Mutating a minibinder against a fimbrial protein

The target is a fimbrial protein from Gammaproteobacteria.

Target sequence: ALEGTEFARAQLSEAMTLASGLKTKVSDIFSQDGSCPANTAATAGIEKDTDINGKYVAKVTTGGTAAASGGCTIVATMKASDVATPLRGKTLTLTLGNADKGSYTWACTSNADNKYLPKTCQTATTTTP

Starting binder: GGGSDDDDDGYSEEEKHRLMFTARFFAKQAKKKPDNDKLFAPNSPIMKEGREIIEKYKKKPPKGKYADKAKEYLKIIEEHVKKMEAKAQ

Here is the predicted structure of the unmutated complex.
Amino acid sequence: ALEGTEFARAQLSEAMTLASGLKTKVSDIFSQDGSCPANTAATAGIEKDTDINGKYVAKVTTGGTAAASGGCTIVATMKASDVATPLRGKTLTLTLGNADKGSYTWACTSNADNKYLPKTCQTATTTTP
Amino acid sequence: GGGSDDDDDGYSEEEKHRLMFTARFFAKQAKKKPDNDKLFAPNSPIMKEGREIIEKYKKKPPKGKYADKAKEYLKIIEEHVKKMEAKAQ
């Protein structure tokens, strides 16, 4: 059996954890101001993107273009080295939605191969926006 | 009590709240950031929502307690969408 898939999944789990840690701050700012914070420098209680990192994650970048339905994004970028080869430089993106329906959602997408992704982030038809 | 058709506009209360939330969001952003070209780019998500609101209000105007506010928001949204589309030409 190939142990690399399980290792790669664990590395993406860190990306999900770090990105998810910003959901509340981003959604609070959106609910208050209707804007999507961008953390290329520390802003509104969110650290600079390169300061939000981990063992396998190079940075976590907030952004997006606001609309009533949401549109704010949180993007975790995997390191270029010391990470499973198929994940190097790949991203995991959380996108704020359903804000106009009173029940915020965070849709997960990624350019990493589905076999390494949590089910909720895969490109199959079961991905909920 | 479902007998009064005078105020029946075919929307559920949830749909009306969502419609009004979206219209208010647009109007507020247009007041706060009227010349933000990135936010109000013709293909931006907020501009798509604005055009959808205009279309829905004209086809199926909300009635009852939201009617006056809906007209107010529609006026703001129409003027701003027209402004931003003209600016992009």
């Amino acid at each position: 059996a190939l142990e690399g898939t399980e290792f790669a999944r664990a590395q993406l789990s860190e990306a999900m954890t770090l990105a998810s840690g910003l959901k509340t701050k981003v959604s609070d700012i959106f609910s208050q101001d209707g804007s999507c914070p961008a953390n290329t420098a520390a802003t509104a209680g969110i650290e600079k993107d390169t300061d939000i990192n981990g063992k396998y994650v190079a940075k976590v970048t907030t952004g997006g273009t606001a609309a009533a339905s949401g549109g704010c994004t949180i993007v975790a970028t995997m390191k270029a080295s010391d990470v499973a080869t198929p994940l190097r430089g790949k991203t995991l993106t959380l996108t704020l939605g359903n804000a106009d329906k009173g029940s915020y959602t965070w849709a997960c997408t990624s350019n990493a191969d589905n076999k390494y992704l949590p089910k909720t982030c895969q490109t199959a038809t079961t991905t909920t926006p | 009590g479902g007998g009064s058709d005078d105020d029946d506009d075919g929307y559920s209360e949830e749909e009306k709240h969502r419609l009004m939330f979206t219209a208010r969001f647009f109007a507020k952003q247009a007041k706060k950031k009227p010349d933000n070209d990135k936010l109000f780019a013709p293909n931006s998500p907020i501009m798509k929502e604005g055009r959808e609101i205009i279309e829905k209000y004209k086809k199926k105007p909300p009635k009852g307690k939201y009617a006056d506010k809906a007209k107010e928001y529609l006026k703001i949204i129409e003027e701003h969408v027209k402004k931003m589309e003209a600016k992009a030409q």

Every structure and binding outcome here comes from prediction, and none from measurement.

Trial 1. Problem: What does E49N, in the binder's second helix, do? Solution: The modelled interface deteriorates sharply. E49 lies against target A67 and A68 and hydrogen-bonds to the backbone of A68 and to both backbone and side chain of S69. With asparagine, the binder cannot be placed reliably. A shorter, neutral side chain probably cannot reproduce those bonds. The starting binder remains the working design.

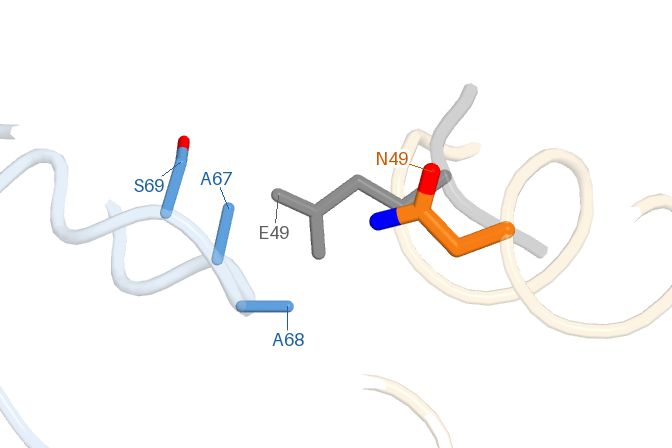
E49N beside target A67, A68 and S69, with the old side chain gray, the new one orange and target residues blue. In every panel, a dashed line is a polar contact in that particular model; the text counts only contacts that most of the models share.

Trial 2. Problem: How does I46V, in the same helix, fare? Solution: It is expected to reduce affinity greatly. I46 rests against target A67, whereas valine, a carbon smaller, only grazes A66 and A67. Binder P45 also loses target T65. New contacts from binder F25 and Q29 apparently cannot compensate for the looser fit.

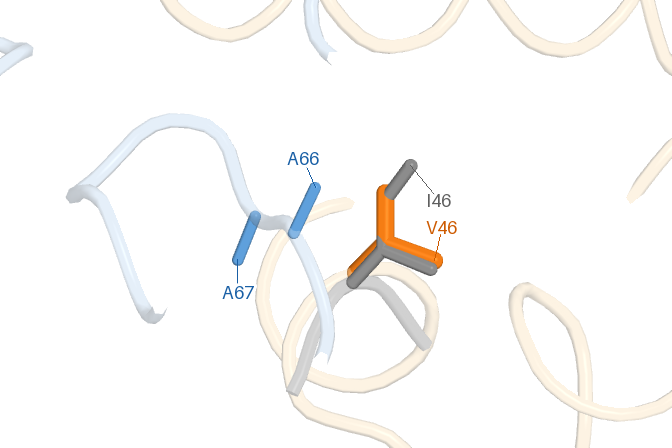
I46V with target A66 and A67.

Trial 3. Problem: What follows from L39I, in the loop between the binder's first two helices? Solution: A predicted loss. Leucine sits against target A66, while isoleucine merely brushes T65, although binder Q29 gains a hydrogen bond to the target G34 backbone. The two side chains are isomers, so branching next to the backbone seems to give an unsuitable shape.

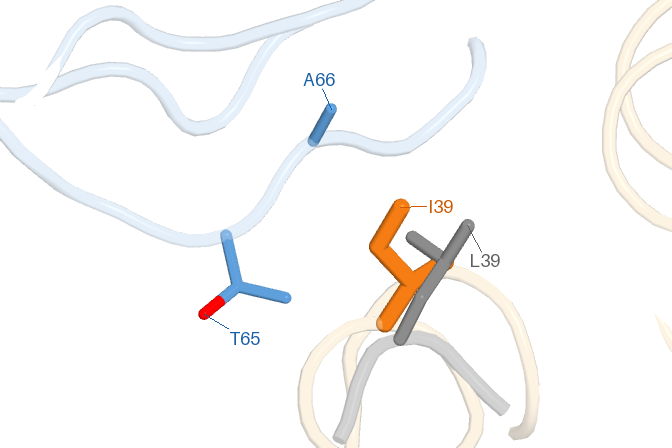
L39I near target T65 and A66.

Trial 4. Problem: What happens with R18T, in the binder's first helix? Solution: The modelled interface improves. R18 forms a salt bridge with target D100 but also brings its positive charge close to target K101. Threonine still touches both and hydrogen-bonds to the D100 backbone. Relief of the repulsion plausibly outweighs the lost salt bridge. R18T joins the working design.

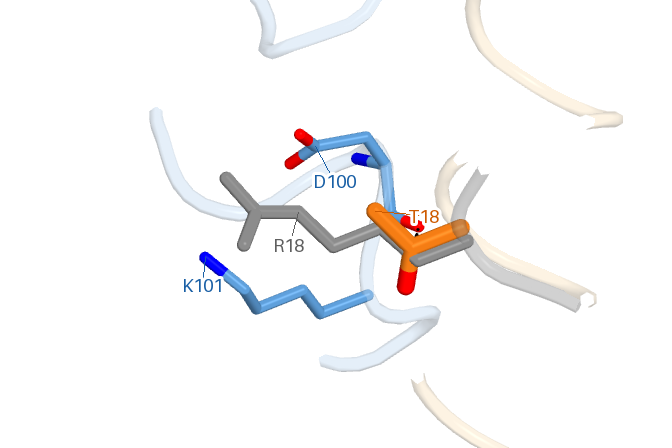
R18T alongside target D100 and K101.

Trial 5. Problem: How does the working design respond to K32N, in the first helix? Solution: Predicted affinity is about unchanged. Lysine hydrogen-bonds to the backbone of target D33, and asparagine makes no lasting contact with the target. That bond appears to contribute little in this design, and K32 stays.

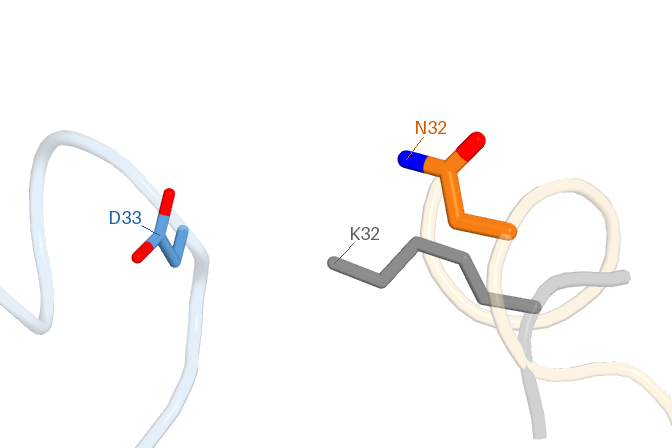
K32N and target D33.

Trial 6. Problem: What is the effect of E49S? Solution: A large predicted loss. The model no longer settles on a binding position. Serine can form hydrogen bonds, but it is uncharged and probably too short to reach the glutamate's partners, target A68 and S69. As with asparagine, being polar is not enough.

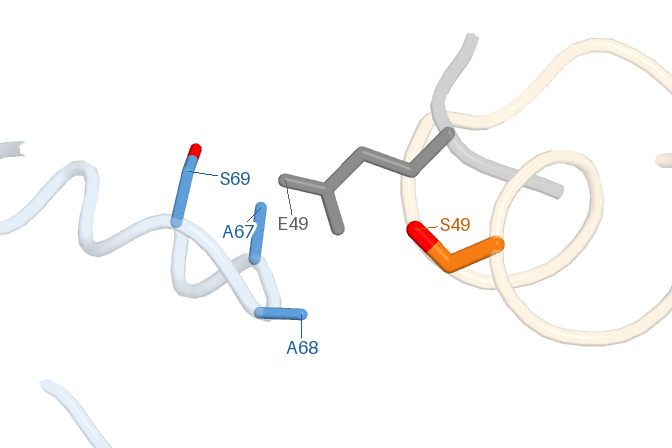
E49S with target A67, A68 and S69.

Trial 7. Problem: What comes of F25L, in the first helix? Solution: The modelled interface deteriorates severely. The ring of F25 lies against target F30, G34, A67 and A68, bridging separate stretches of the chain. The leucine variant has no dependable placement. Although hydrophobic, leucine presumably lacks the broad, flat face needed to cover this patch.

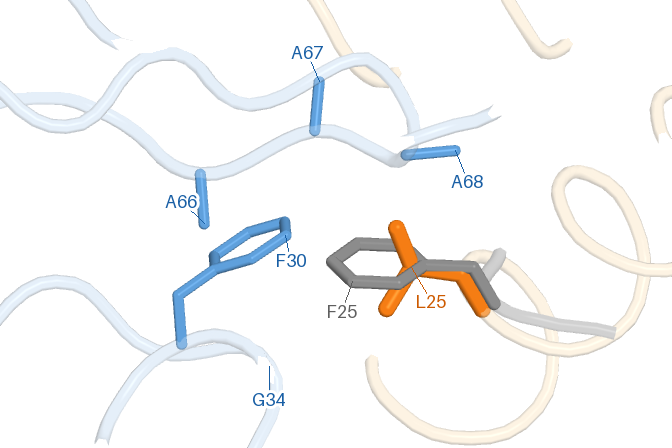
F25L laid onto the earlier design's pose, with target F30, G34, A66, A67 and A68.

Trial 8. Problem: Where does S44I, in the binder's connecting loop, lead? Solution: To a large predicted loss. Serine makes only glancing contact with target T65, yet with isoleucine the binding position becomes uncertain. The contacts do not explain this. A bulky, branched side chain might crowd the target or disturb the turn into the second helix.

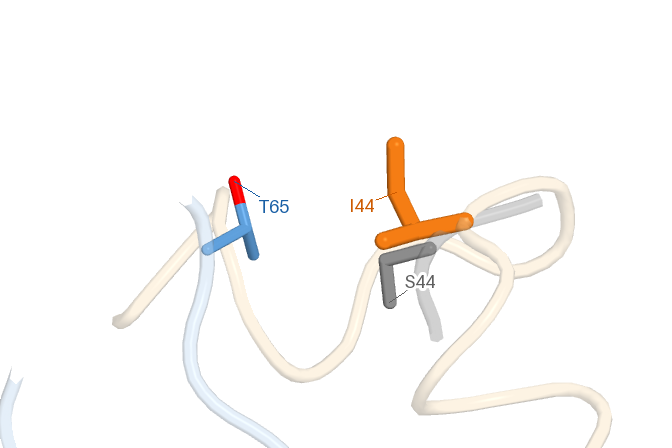
S44I laid onto the earlier design's pose, near target T65.

Trial 9. Problem: What does I46F do to the interface? Solution: It is expected to reduce affinity drastically. Isoleucine fits against target A67, but the phenylalanine variant yields no trustworthy model of the complex. The ring may be too big for the space. Together with the valine result, this suggests a narrow tolerance for size.

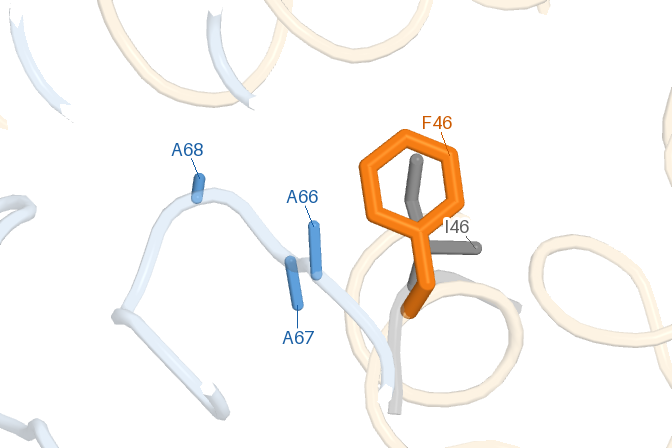
I46F laid onto the earlier design's pose, with target A66, A67 and A68.

Trial 10. Problem: How does I46L compare with the working design? Solution: It brings a predicted gain. Leucine keeps the contact with target A67, while binder P45 now meets A67 too and binder K38 settles against target T65. The same volume, branched farther from the backbone, seems to let the neighbours sit more snugly. The working design becomes R18T+I46L.

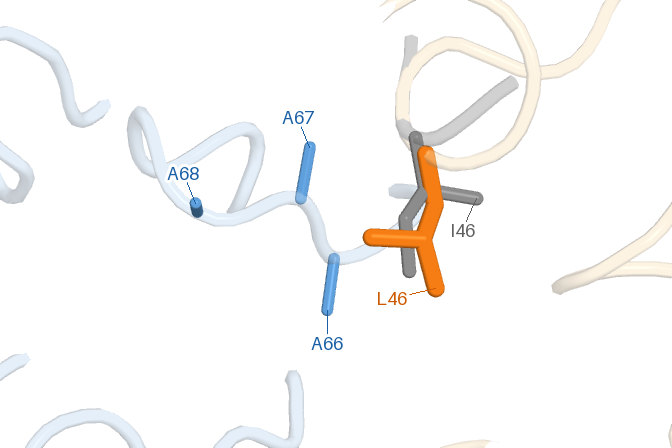
I46L beside target A66, A67 and A68.

Trial 11. Problem: What results from K33R, just past the binder's first helix? Solution: It is expected to enhance affinity. Lysine scarcely reaches target S35, whereas arginine forms a salt bridge with target D33 and hydrogen-bonds to its backbone. Binder K32 gains a salt bridge to that aspartate as well. Arginine's reach and broad hydrogen-bonding tip probably help organize this charged cluster. The working design is now R18T+K33R+I46L.

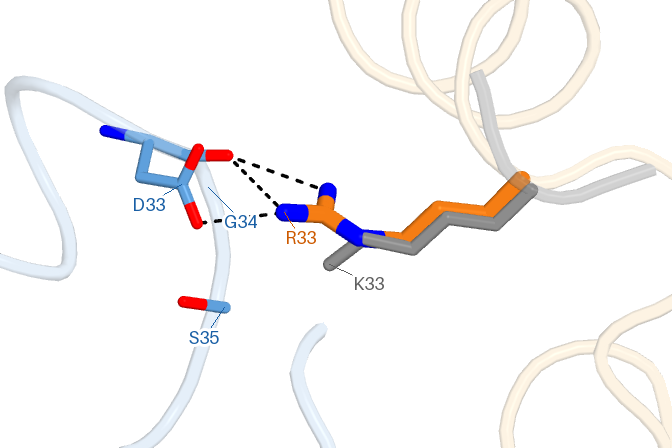
K33R with target D33, G34 and S35.

Trial 12. Problem: What does K32N do in the current working design? Solution: The modelled interface deteriorates steeply. Asparagine gives up the lysine's salt bridge to target D33, and binder R33 loses its own bonds to D33, shifting to the target G34 backbone. Binder Q29 loses its bond to G34. The mutation was neutral in trial 5, but K32 now appears to support its neighbours: a residue's value depends on its surroundings.

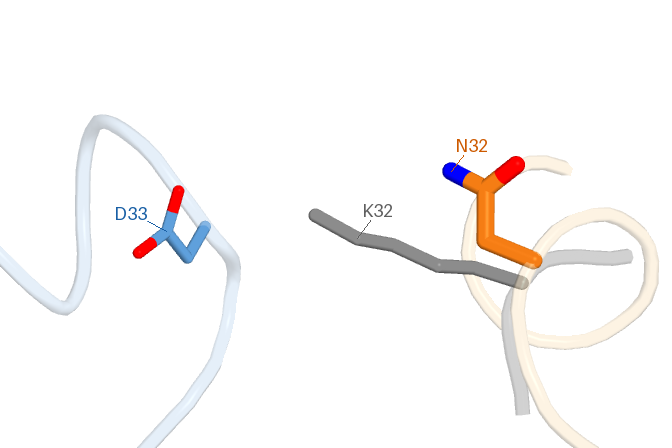
K32N next to target D33.

Trial 13. Problem: How does K38T, in the connecting loop, turn out? Solution: The modelled interface holds about level. Lysine hydrogen-bonds to the backbone of target G64 and leans on T65, while threonine just skims T65. These contacts seem dispensable, but with no predicted gain, the working design keeps K38.

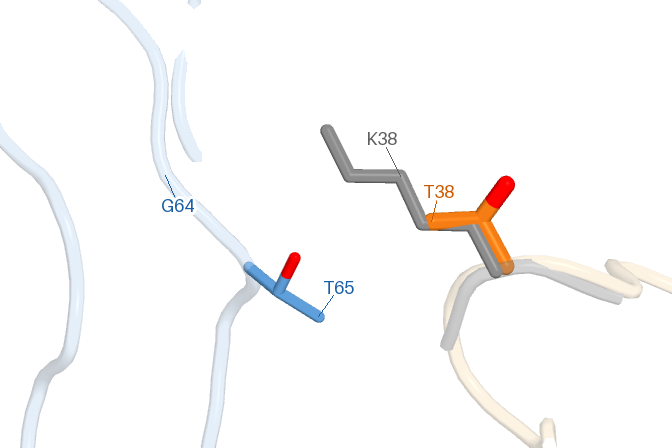
K38T near target G64 and T65.

Trial 14. Problem: What is the outcome of L46Y? Solution: A large predicted loss. Leucine nestles against target A67, but with tyrosine the model finds no convincing way to seat the binder. This matches phenylalanine and strengthens the inference that an aromatic ring does not fit here.

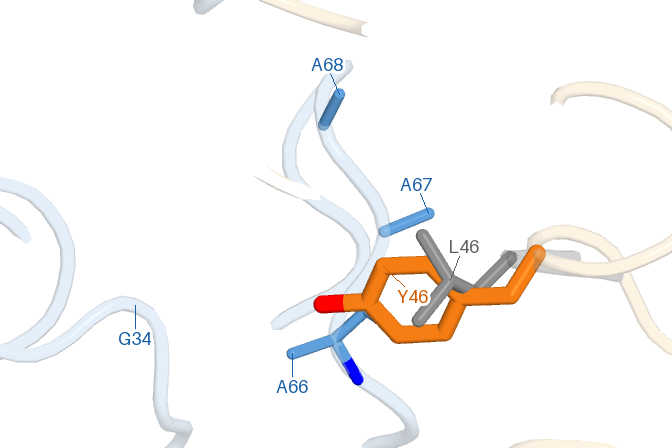
L46Y with target G34, A66, A67 and A68.

Trial 15. Problem: What does L39Y bring? Solution: It is expected to reduce affinity substantially. Tyrosine keeps the leucine's contact with target A66, adds T65, and hydrogen-bonds to the backbones of target C36 and A66. However, binder K32 and R33 both lose their salt bridges to target D33, and R33 its backbone bond too. The local additions seem to come at the expense of the charged cluster.

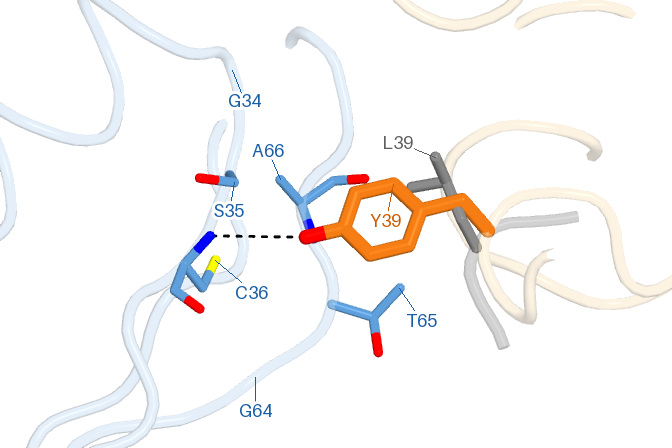
L39Y among target G34, S35, C36, G64, T65 and A66.

Trial 16. Problem: What happens with L39N? Solution: The modelled interface deteriorates heavily. Asparagine replaces the leucine's nonpolar contact with a hydrogen bond to the target A66 backbone and touches T65. The same bonds to target D33 vanish as with tyrosine, so bulk alone is an unlikely cause. Leucine's shape and nonpolar surface may hold the loop in a favorable position.

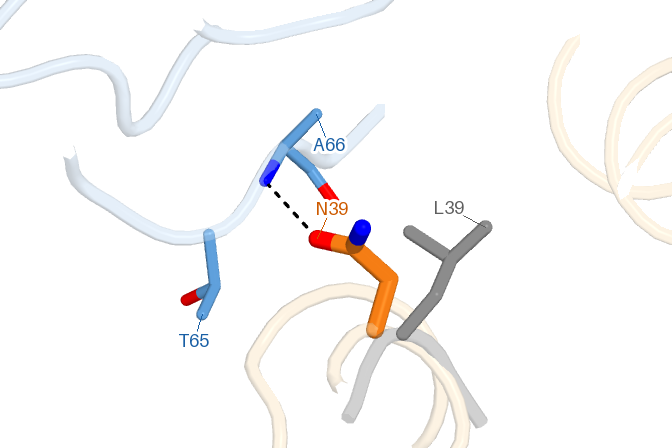
L39N beside target T65 and A66.

Trial 17. Problem: How does E49Q fare? Solution: A predicted loss. Glutamine still touches target A68 and hydrogen-bonds to its backbone and to the S69 side chain. It loses the S69 backbone bond and the contact with target A67, which binder P45 also loses. Length seems to preserve part of the network, while a charged carboxylate, accepting hydrogen bonds at both oxygens, probably completes it. E49 stays.

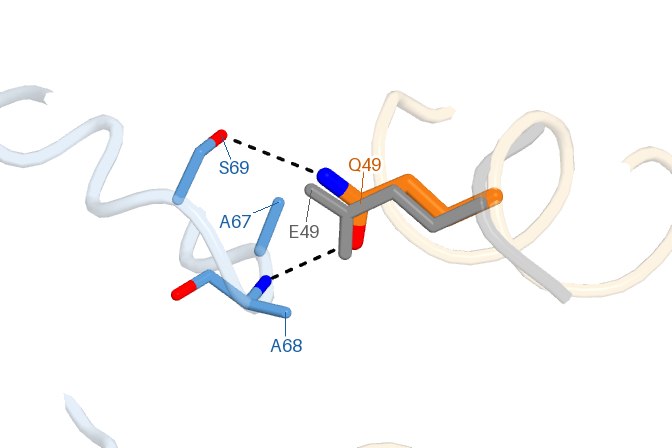
E49Q with target A67, A68 and S69.

The best design overall is R18T+K33R+I46L, a large predicted gain over the start, with a confidently modelled interface.

Final binder: GGGSDDDDDGYSEEEKHTLMFTARFFAKQAKKRPDNDKLFAPNSPLMKEGREIIEKYKKKPPKGKYADKAKEYLKIIEEHVKKMEAKAQ

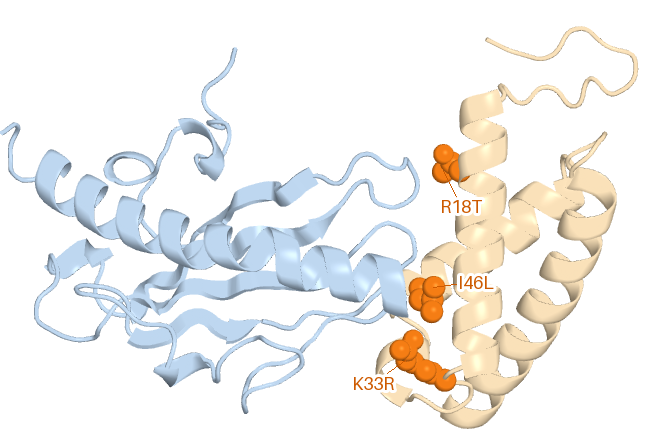
The final complex, with the target pale blue, the binder pale orange and side chains that differ from the start as orange spheres.

The predictions favor a binder that fits closely around the target's alanine-rich loop, T65 to S69. That means an aromatic ring at binder position 25, spanning to target F30 and G34, leucine at 39 against target A66, leucine at 46 against target A67, and glutamate at 49 to hydrogen-bond with target A68 and S69. Binder F21 and T22 also cover target A68, though neither is varied here.

Around that core, the predictions favor matching the target's charges. Binder K32 and R33 work together on target D33. At binder position 18, near target D100 and K101, neutral threonine is preferred to arginine. Binder position 38 accepts either lysine or threonine.

The changes the models disfavor are shortening or neutralizing binder E49, reducing F25 to leucine, placing valine or an aromatic ring at 46, and putting isoleucine at 44. They also disfavor every tested replacement of binder L39, and asparagine at 32 once R33 is present. New hydrogen bonds are not expected to pay when they cost the salt bridges to target D33.